The nanobody in this series covers a patch of helix, strand and loop on a ferrous iron transporter FeoA-like domain-containing protein from Pseudomonadota, where leucine and isoleucine side chains lie among charged ones. All structures and changes in binding described here are computed, not measured.

The target sequence: MSTSLIPLSRLHKSQHAIVKKIDESLLPHNVELTKGELERRILEIGIIEGIELKILHFGLINQDPIAIQLVHSGLTVAIRRNEAEIILVEQITGTNHAR

The starting nanobody: QVQLQESGGGLVQPGGSLRLSCAASGFTFSDYIMYWVRQAPEKGLEWVSTINAKTGRGYYKDSVKGRFTVSRDNAKNTLYLQMNSLKPEDAAQYYCARHGGGPSPQGYRGQGTQVTVSS

Numbering is sequential along each chain, with no antibody scheme. Initially, binder Y35, W47, T50 and H99 surround target I48, while framework V37, L45 and W47 cover target L43. Each trial mutates the incumbent, the best nanobody so far.

## Trial 1

What comes of Y to W at position 35 and T to Y at position 50? The pair underperforms badly in silico. Both original residues lean on target I48, and T50 hydrogen-bonds to the backbone of target E49. Larger rings may crowd this spot, but the variant has no reliable pose to inspect.

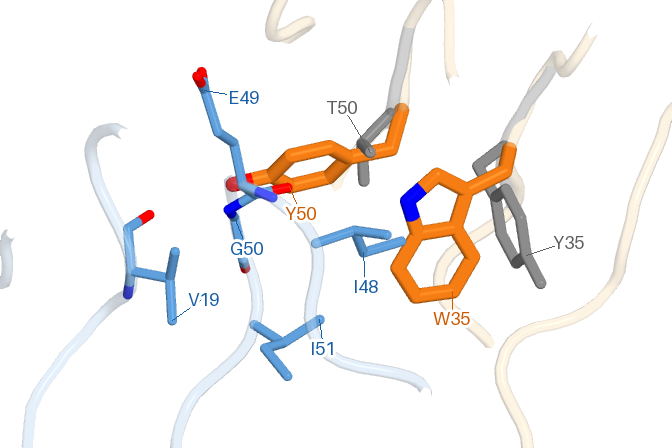
Y to W at position 35 and T to Y at position 50, old side chains gray and new ones orange, with target I48 and E49 in blue. Only one of the repeated predictions is pictured each time, with dashes for its possible hydrogen bonds; some don't hold up in repeat predictions, and the text doesn't count them.

## Trial 2

How does CDR3 take H to I at position 99 and P to Y at position 105? The variant is predicted to bind far worse and cannot be placed confidently. H99 hydrogen-bonds to the backbone of target G46, which an isoleucine side chain cannot do, and P105 rests on target I45. Either replacement could be costly.

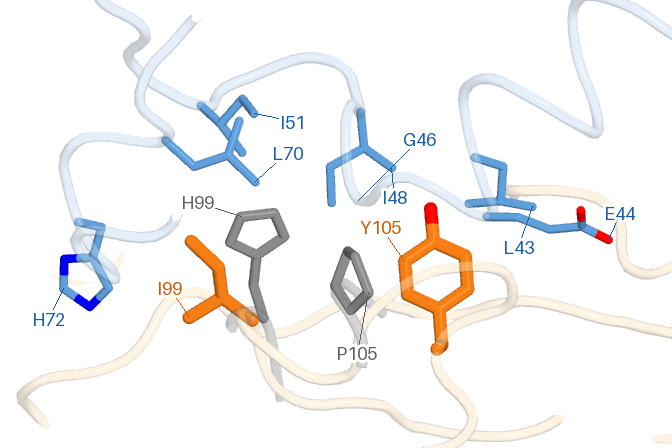
H to I at position 99 and P to Y at position 105, with target E44, G46 and I48.

## Trial 3

What about R to I at position 57 and P to L at position 105? They are computed to be strongly unfavorable, with no trustworthy pose. Removing R57's positive charge near target K20 ought to ease repulsion, so suspicion falls on replacing the proline against target I45.

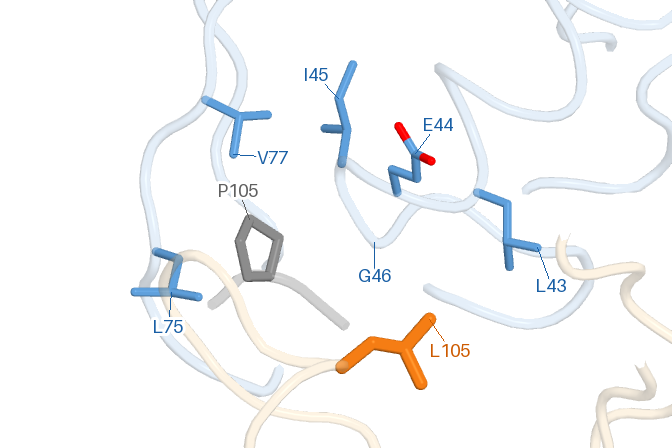
P to L at position 105, with target I45 and L75.

## Trial 4

Do D to E at position 31 and N to Q at position 52 make a difference? The pair outperforms in silico and is carried forward. In CDR1, position 31 gives up a backbone hydrogen bond to target H72. In CDR2, the longer glutamine gains one to the backbone of target G50, which asparagine only grazes, and this may explain the benefit.

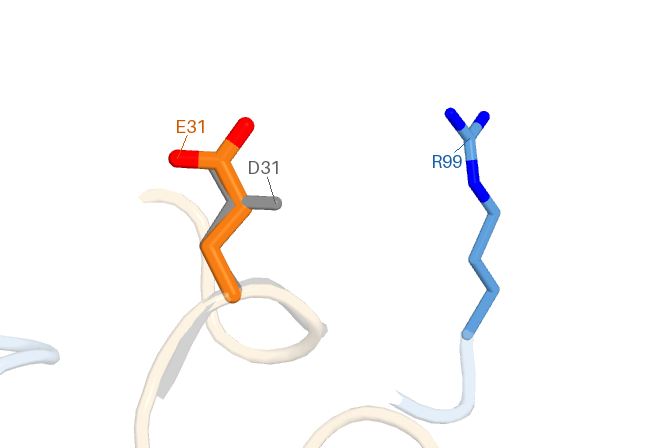
D to E at position 31, with target R99.

## Trial 5

What follows from I to V at position 33 and H to L at position 99? This variant is predicted to bind much worse, and its pose is uncertain. I33 sits against target I51 and H72, so shortening it may loosen the packing. Leucine also cannot reproduce histidine's hydrogen bond to target G46.

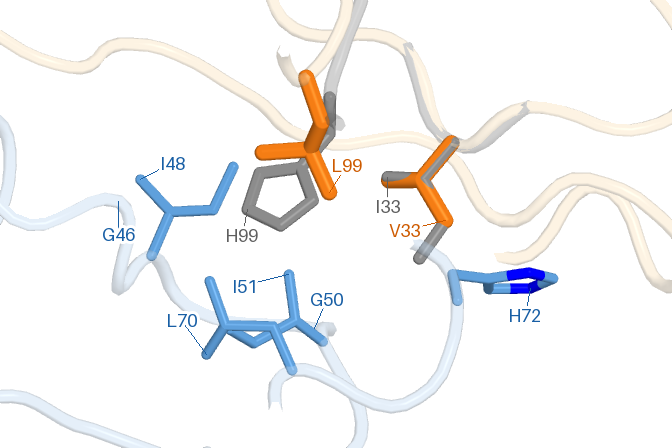
I to V at position 33 and H to L at position 99, with target G46, I51 and H72.

## Trial 6

And I to M at position 33 with G to N at position 100? The combination is computed to be highly unfavorable. It replaces a branched side chain on target I51 and H72 and enlarges a glycine that skims target S73. Without a dependable pose, the cause stays open.

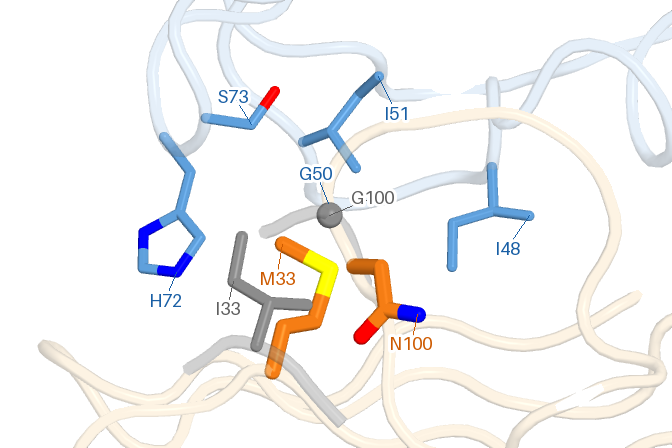
I to M at position 33 and G to N at position 100, with target I51, H72 and S73.

## Trial 7

How do R to Y at position 57 and S to N at position 104 fare? The variant is predicted to bind better and becomes the incumbent. Y57 makes no lasting contact but removes the positive charge beside target K20, while N104 newly brushes target L75. Reduced repulsion is plausible, although binder K65 now approaches the similarly charged target K21.

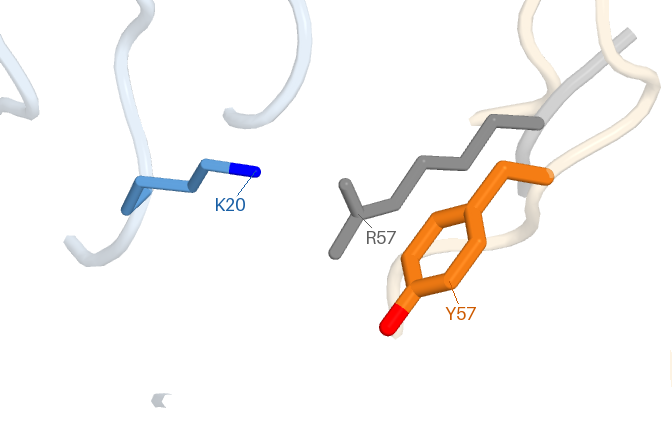
R to Y at position 57, with target K20.

## Trial 8

What happens with Q to G at position 52 and Q to Y at position 106? They underperform heavily in silico, yielding no credible pose. Glycine lacks the side chain to reach target G50, and a rigid ring may fit poorly where Q106 lies against target E44.

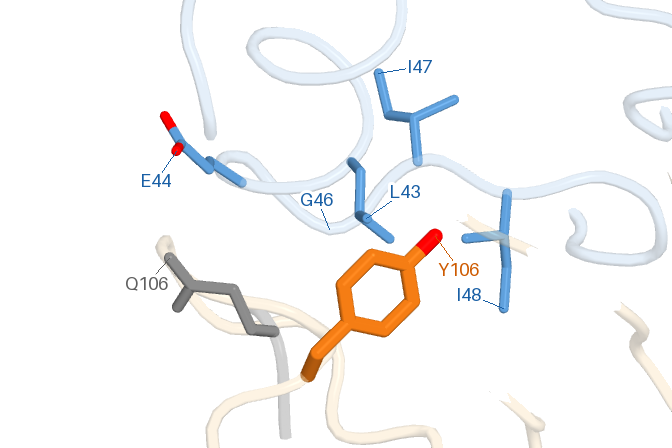
Q to Y at position 106, with target L43 and E44.

## Trial 9

Where do T to Y at position 50 and N to V at position 104 lead? The result is predicted to bind far worse, with its placement unresolved. N104 only grazes target L75, whereas T50 both packs against and hydrogen-bonds to target E49, making the bulky tyrosine the likelier problem.

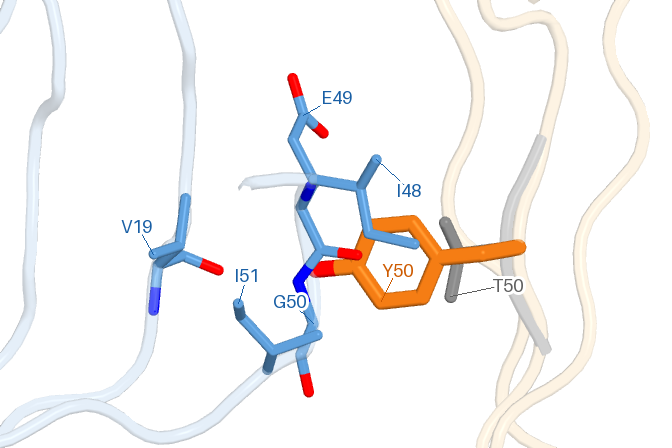
T to Y at position 50, with target I48, E49 and G50.

## Trial 10

What is the effect of G to W at position 102 and Q to N at position 106? It is computed to be very unfavorable. Tryptophan settles against target L75, which glycine hardly reaches, but the shorter N106 nearly loses target E44. That loss, or reduced CDR3 flexibility, may outweigh the added packing.

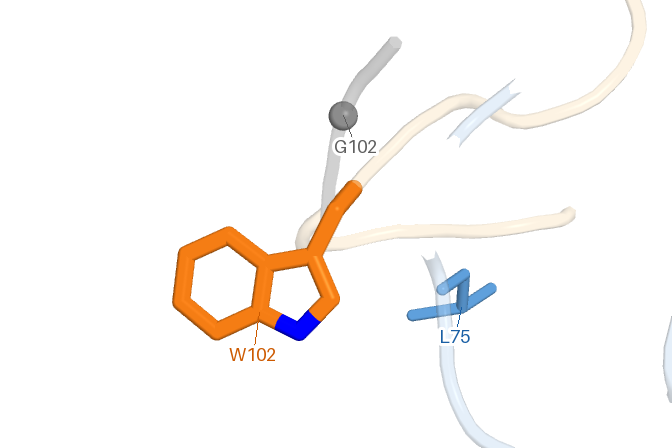
G to W at position 102, with target L75.

## Trial 11

How does CDR1 respond to E to T at position 31 and Y to S at position 32? The variant underperforms the incumbent in silico. Neither old residue holds a steady contact; T31 gains a backbone hydrogen bond to target H72, which S32 lightly touches. Binder I33, however, trades target I51 for H72, and T50 stops packing against target E49, perhaps a poor exchange.

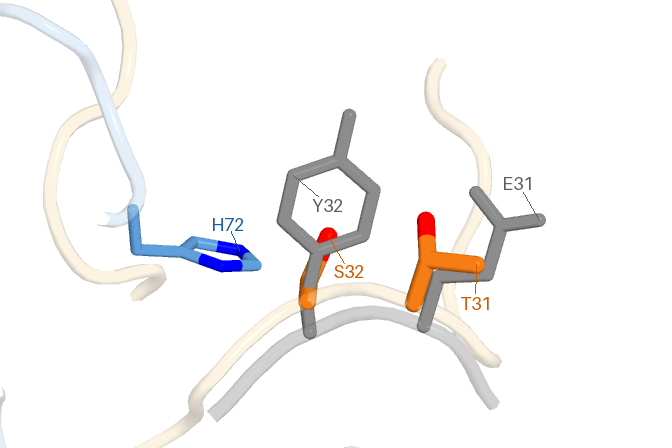
E to T at position 31 and Y to S at position 32, with target H72.

## Trial 12

What do N to M at position 104 and P to I at position 105 bring? They are computed to be strongly unfavorable. P105 nestles against target I45 and L75, and N104 brushes the latter, but neither replacement keeps a contact. The nanobody shifts, losing L45's packing on target L43 and K61's salt bridge to target E39. Proline's rigidity may help position CDR3.

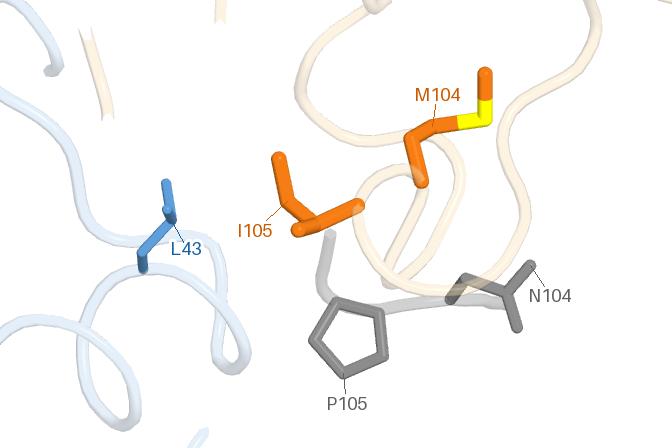
N to M at position 104 and P to I at position 105, with target L43.

## Trial 13

What about Y to T at position 32 and H to L at position 99? The variant is predicted to bind far worse, and no convincing pose emerges. Y32 has no stable target contact, so losing histidine's bond to target G46 and its fit against I48 and I51 seems the likelier cause.

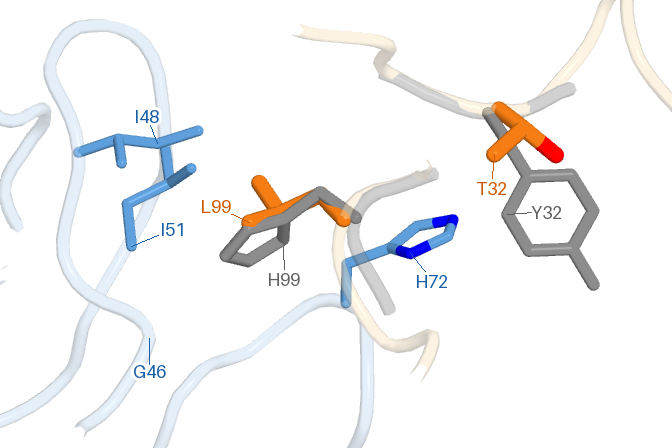
Y to T at position 32 and H to L at position 99, with target G46, I48 and H72.

## Trial 14

How do G to P at position 101 and Q to M at position 106 compare? Together they outperform the incumbent in silico and are kept. P101 presses against target S73, which glycine merely skims. Flexible, nonpolar M106 retains target E44 and adds target L43, although binder L45 lets go of that leucine and D62 nears the like-charged target D23. Both added packing and a stiffer loop may contribute.

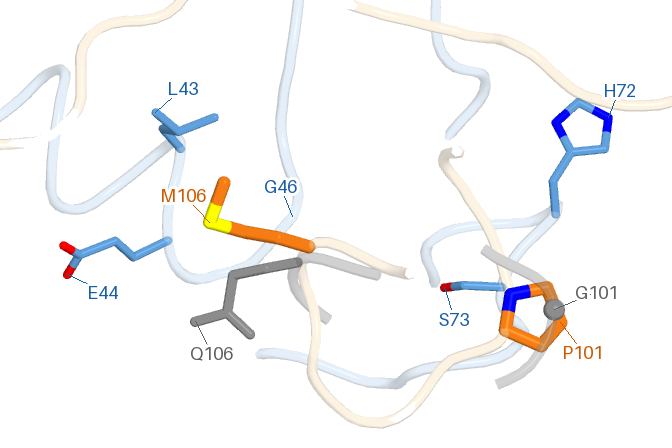
G to P at position 101 and Q to M at position 106, with target L43, E44 and S73.

## Trial 15

What results from Y to V at position 35 and P to L at position 105? The design is predicted to bind much worse. Valine still meets target I48, but L105 leaves target I45 and L75 for faint contact with L43 and E44. Among other rearrangements, binder I33 loses target I51 and Y59 loses its hydrogen bond to target K20, suggesting a wider disturbance.

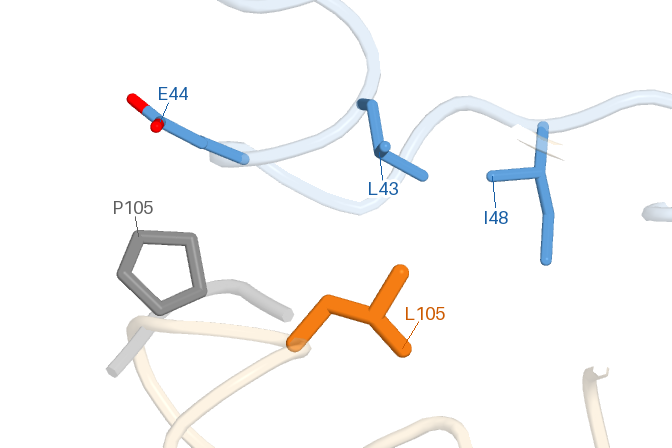
P to L at position 105, with target L43, E44 and I48.

## Trial 16

How do Y to F at position 59 and P to E at position 105 perform? They underperform by a wide margin in silico. Phenylalanine lacks the hydroxyl for bonding to target K20, and glutamate probably suits hydrophobic target I45 and L75 poorly. The pose moves, leaving F59 against target R80 and E105 just reaching target H57 and L60.

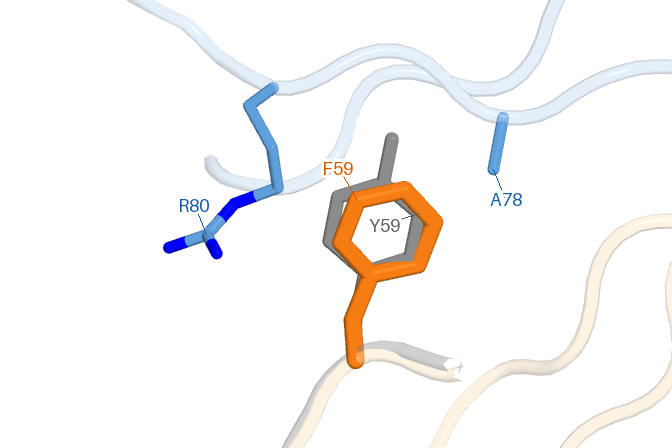
Y to F at position 59, with target A78 and R80.

## Trial 17

What comes of T to Y at position 50 and P to Q at position 101? The pair is computed to be highly unfavorable, without a reliable pose. Tyrosine may be too large for threonine's place against target I48 and E49, and glutamine may forfeit proline's fit on target S73.

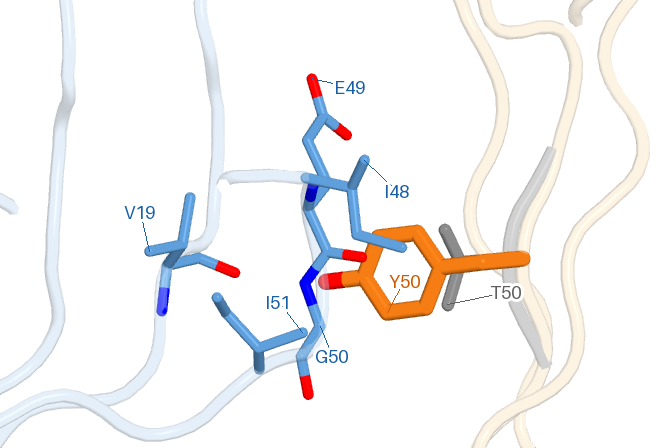
T to Y at position 50, with target V19, I48 and E49.

## What the target wants

The best design comes from trial 14 and is predicted to bind far better than the start. It carries E31, Q52, Y57, P101, N104 and M106.

Its sequence: QVQLQESGGGLVQPGGSLRLSCAASGFTFSEYIMYWVRQAPEKGLEWVSTIQAKTGYGYYKDSVKGRFTVSRDNAKNTLYLQMNSLKPEDAAQYYCARHGPGPNPMGYRGQGTQVTVSS

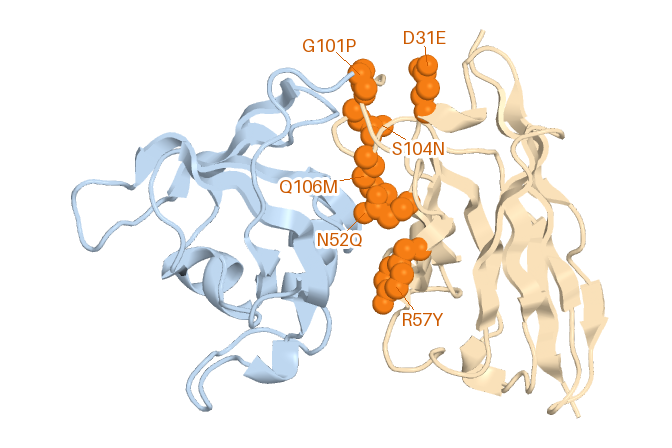
The final complex, with the target pale blue, the binder pale orange and side chains that differ from the start as orange spheres.

Mutations always come in pairs here, so individual preferences are inferences. The predictions favor keeping a hydrophobic core: binder Y35 and W47 on target I48, V37 and W47 on target L43, and I33 on target I51. Around it, they favor polar residues sized to bond with the target's backbone: small T50 to E49, longer Q52 to G50, and H99 to G46. In the best model, binder Y59 also bonds to target K20, while K61 and D62 form salt bridges with target E39 and K21.

In CDR3, the predictions favor prolines at 101 and 105 and a flexible nonpolar side chain at 106; in CDR2, a neutral residue at 57. They argue against a bulky ring at 50, aliphatic replacements for H99, and the tested substitutes for I33, Y35 and P105, all of which appear only in variants predicted to bind far worse.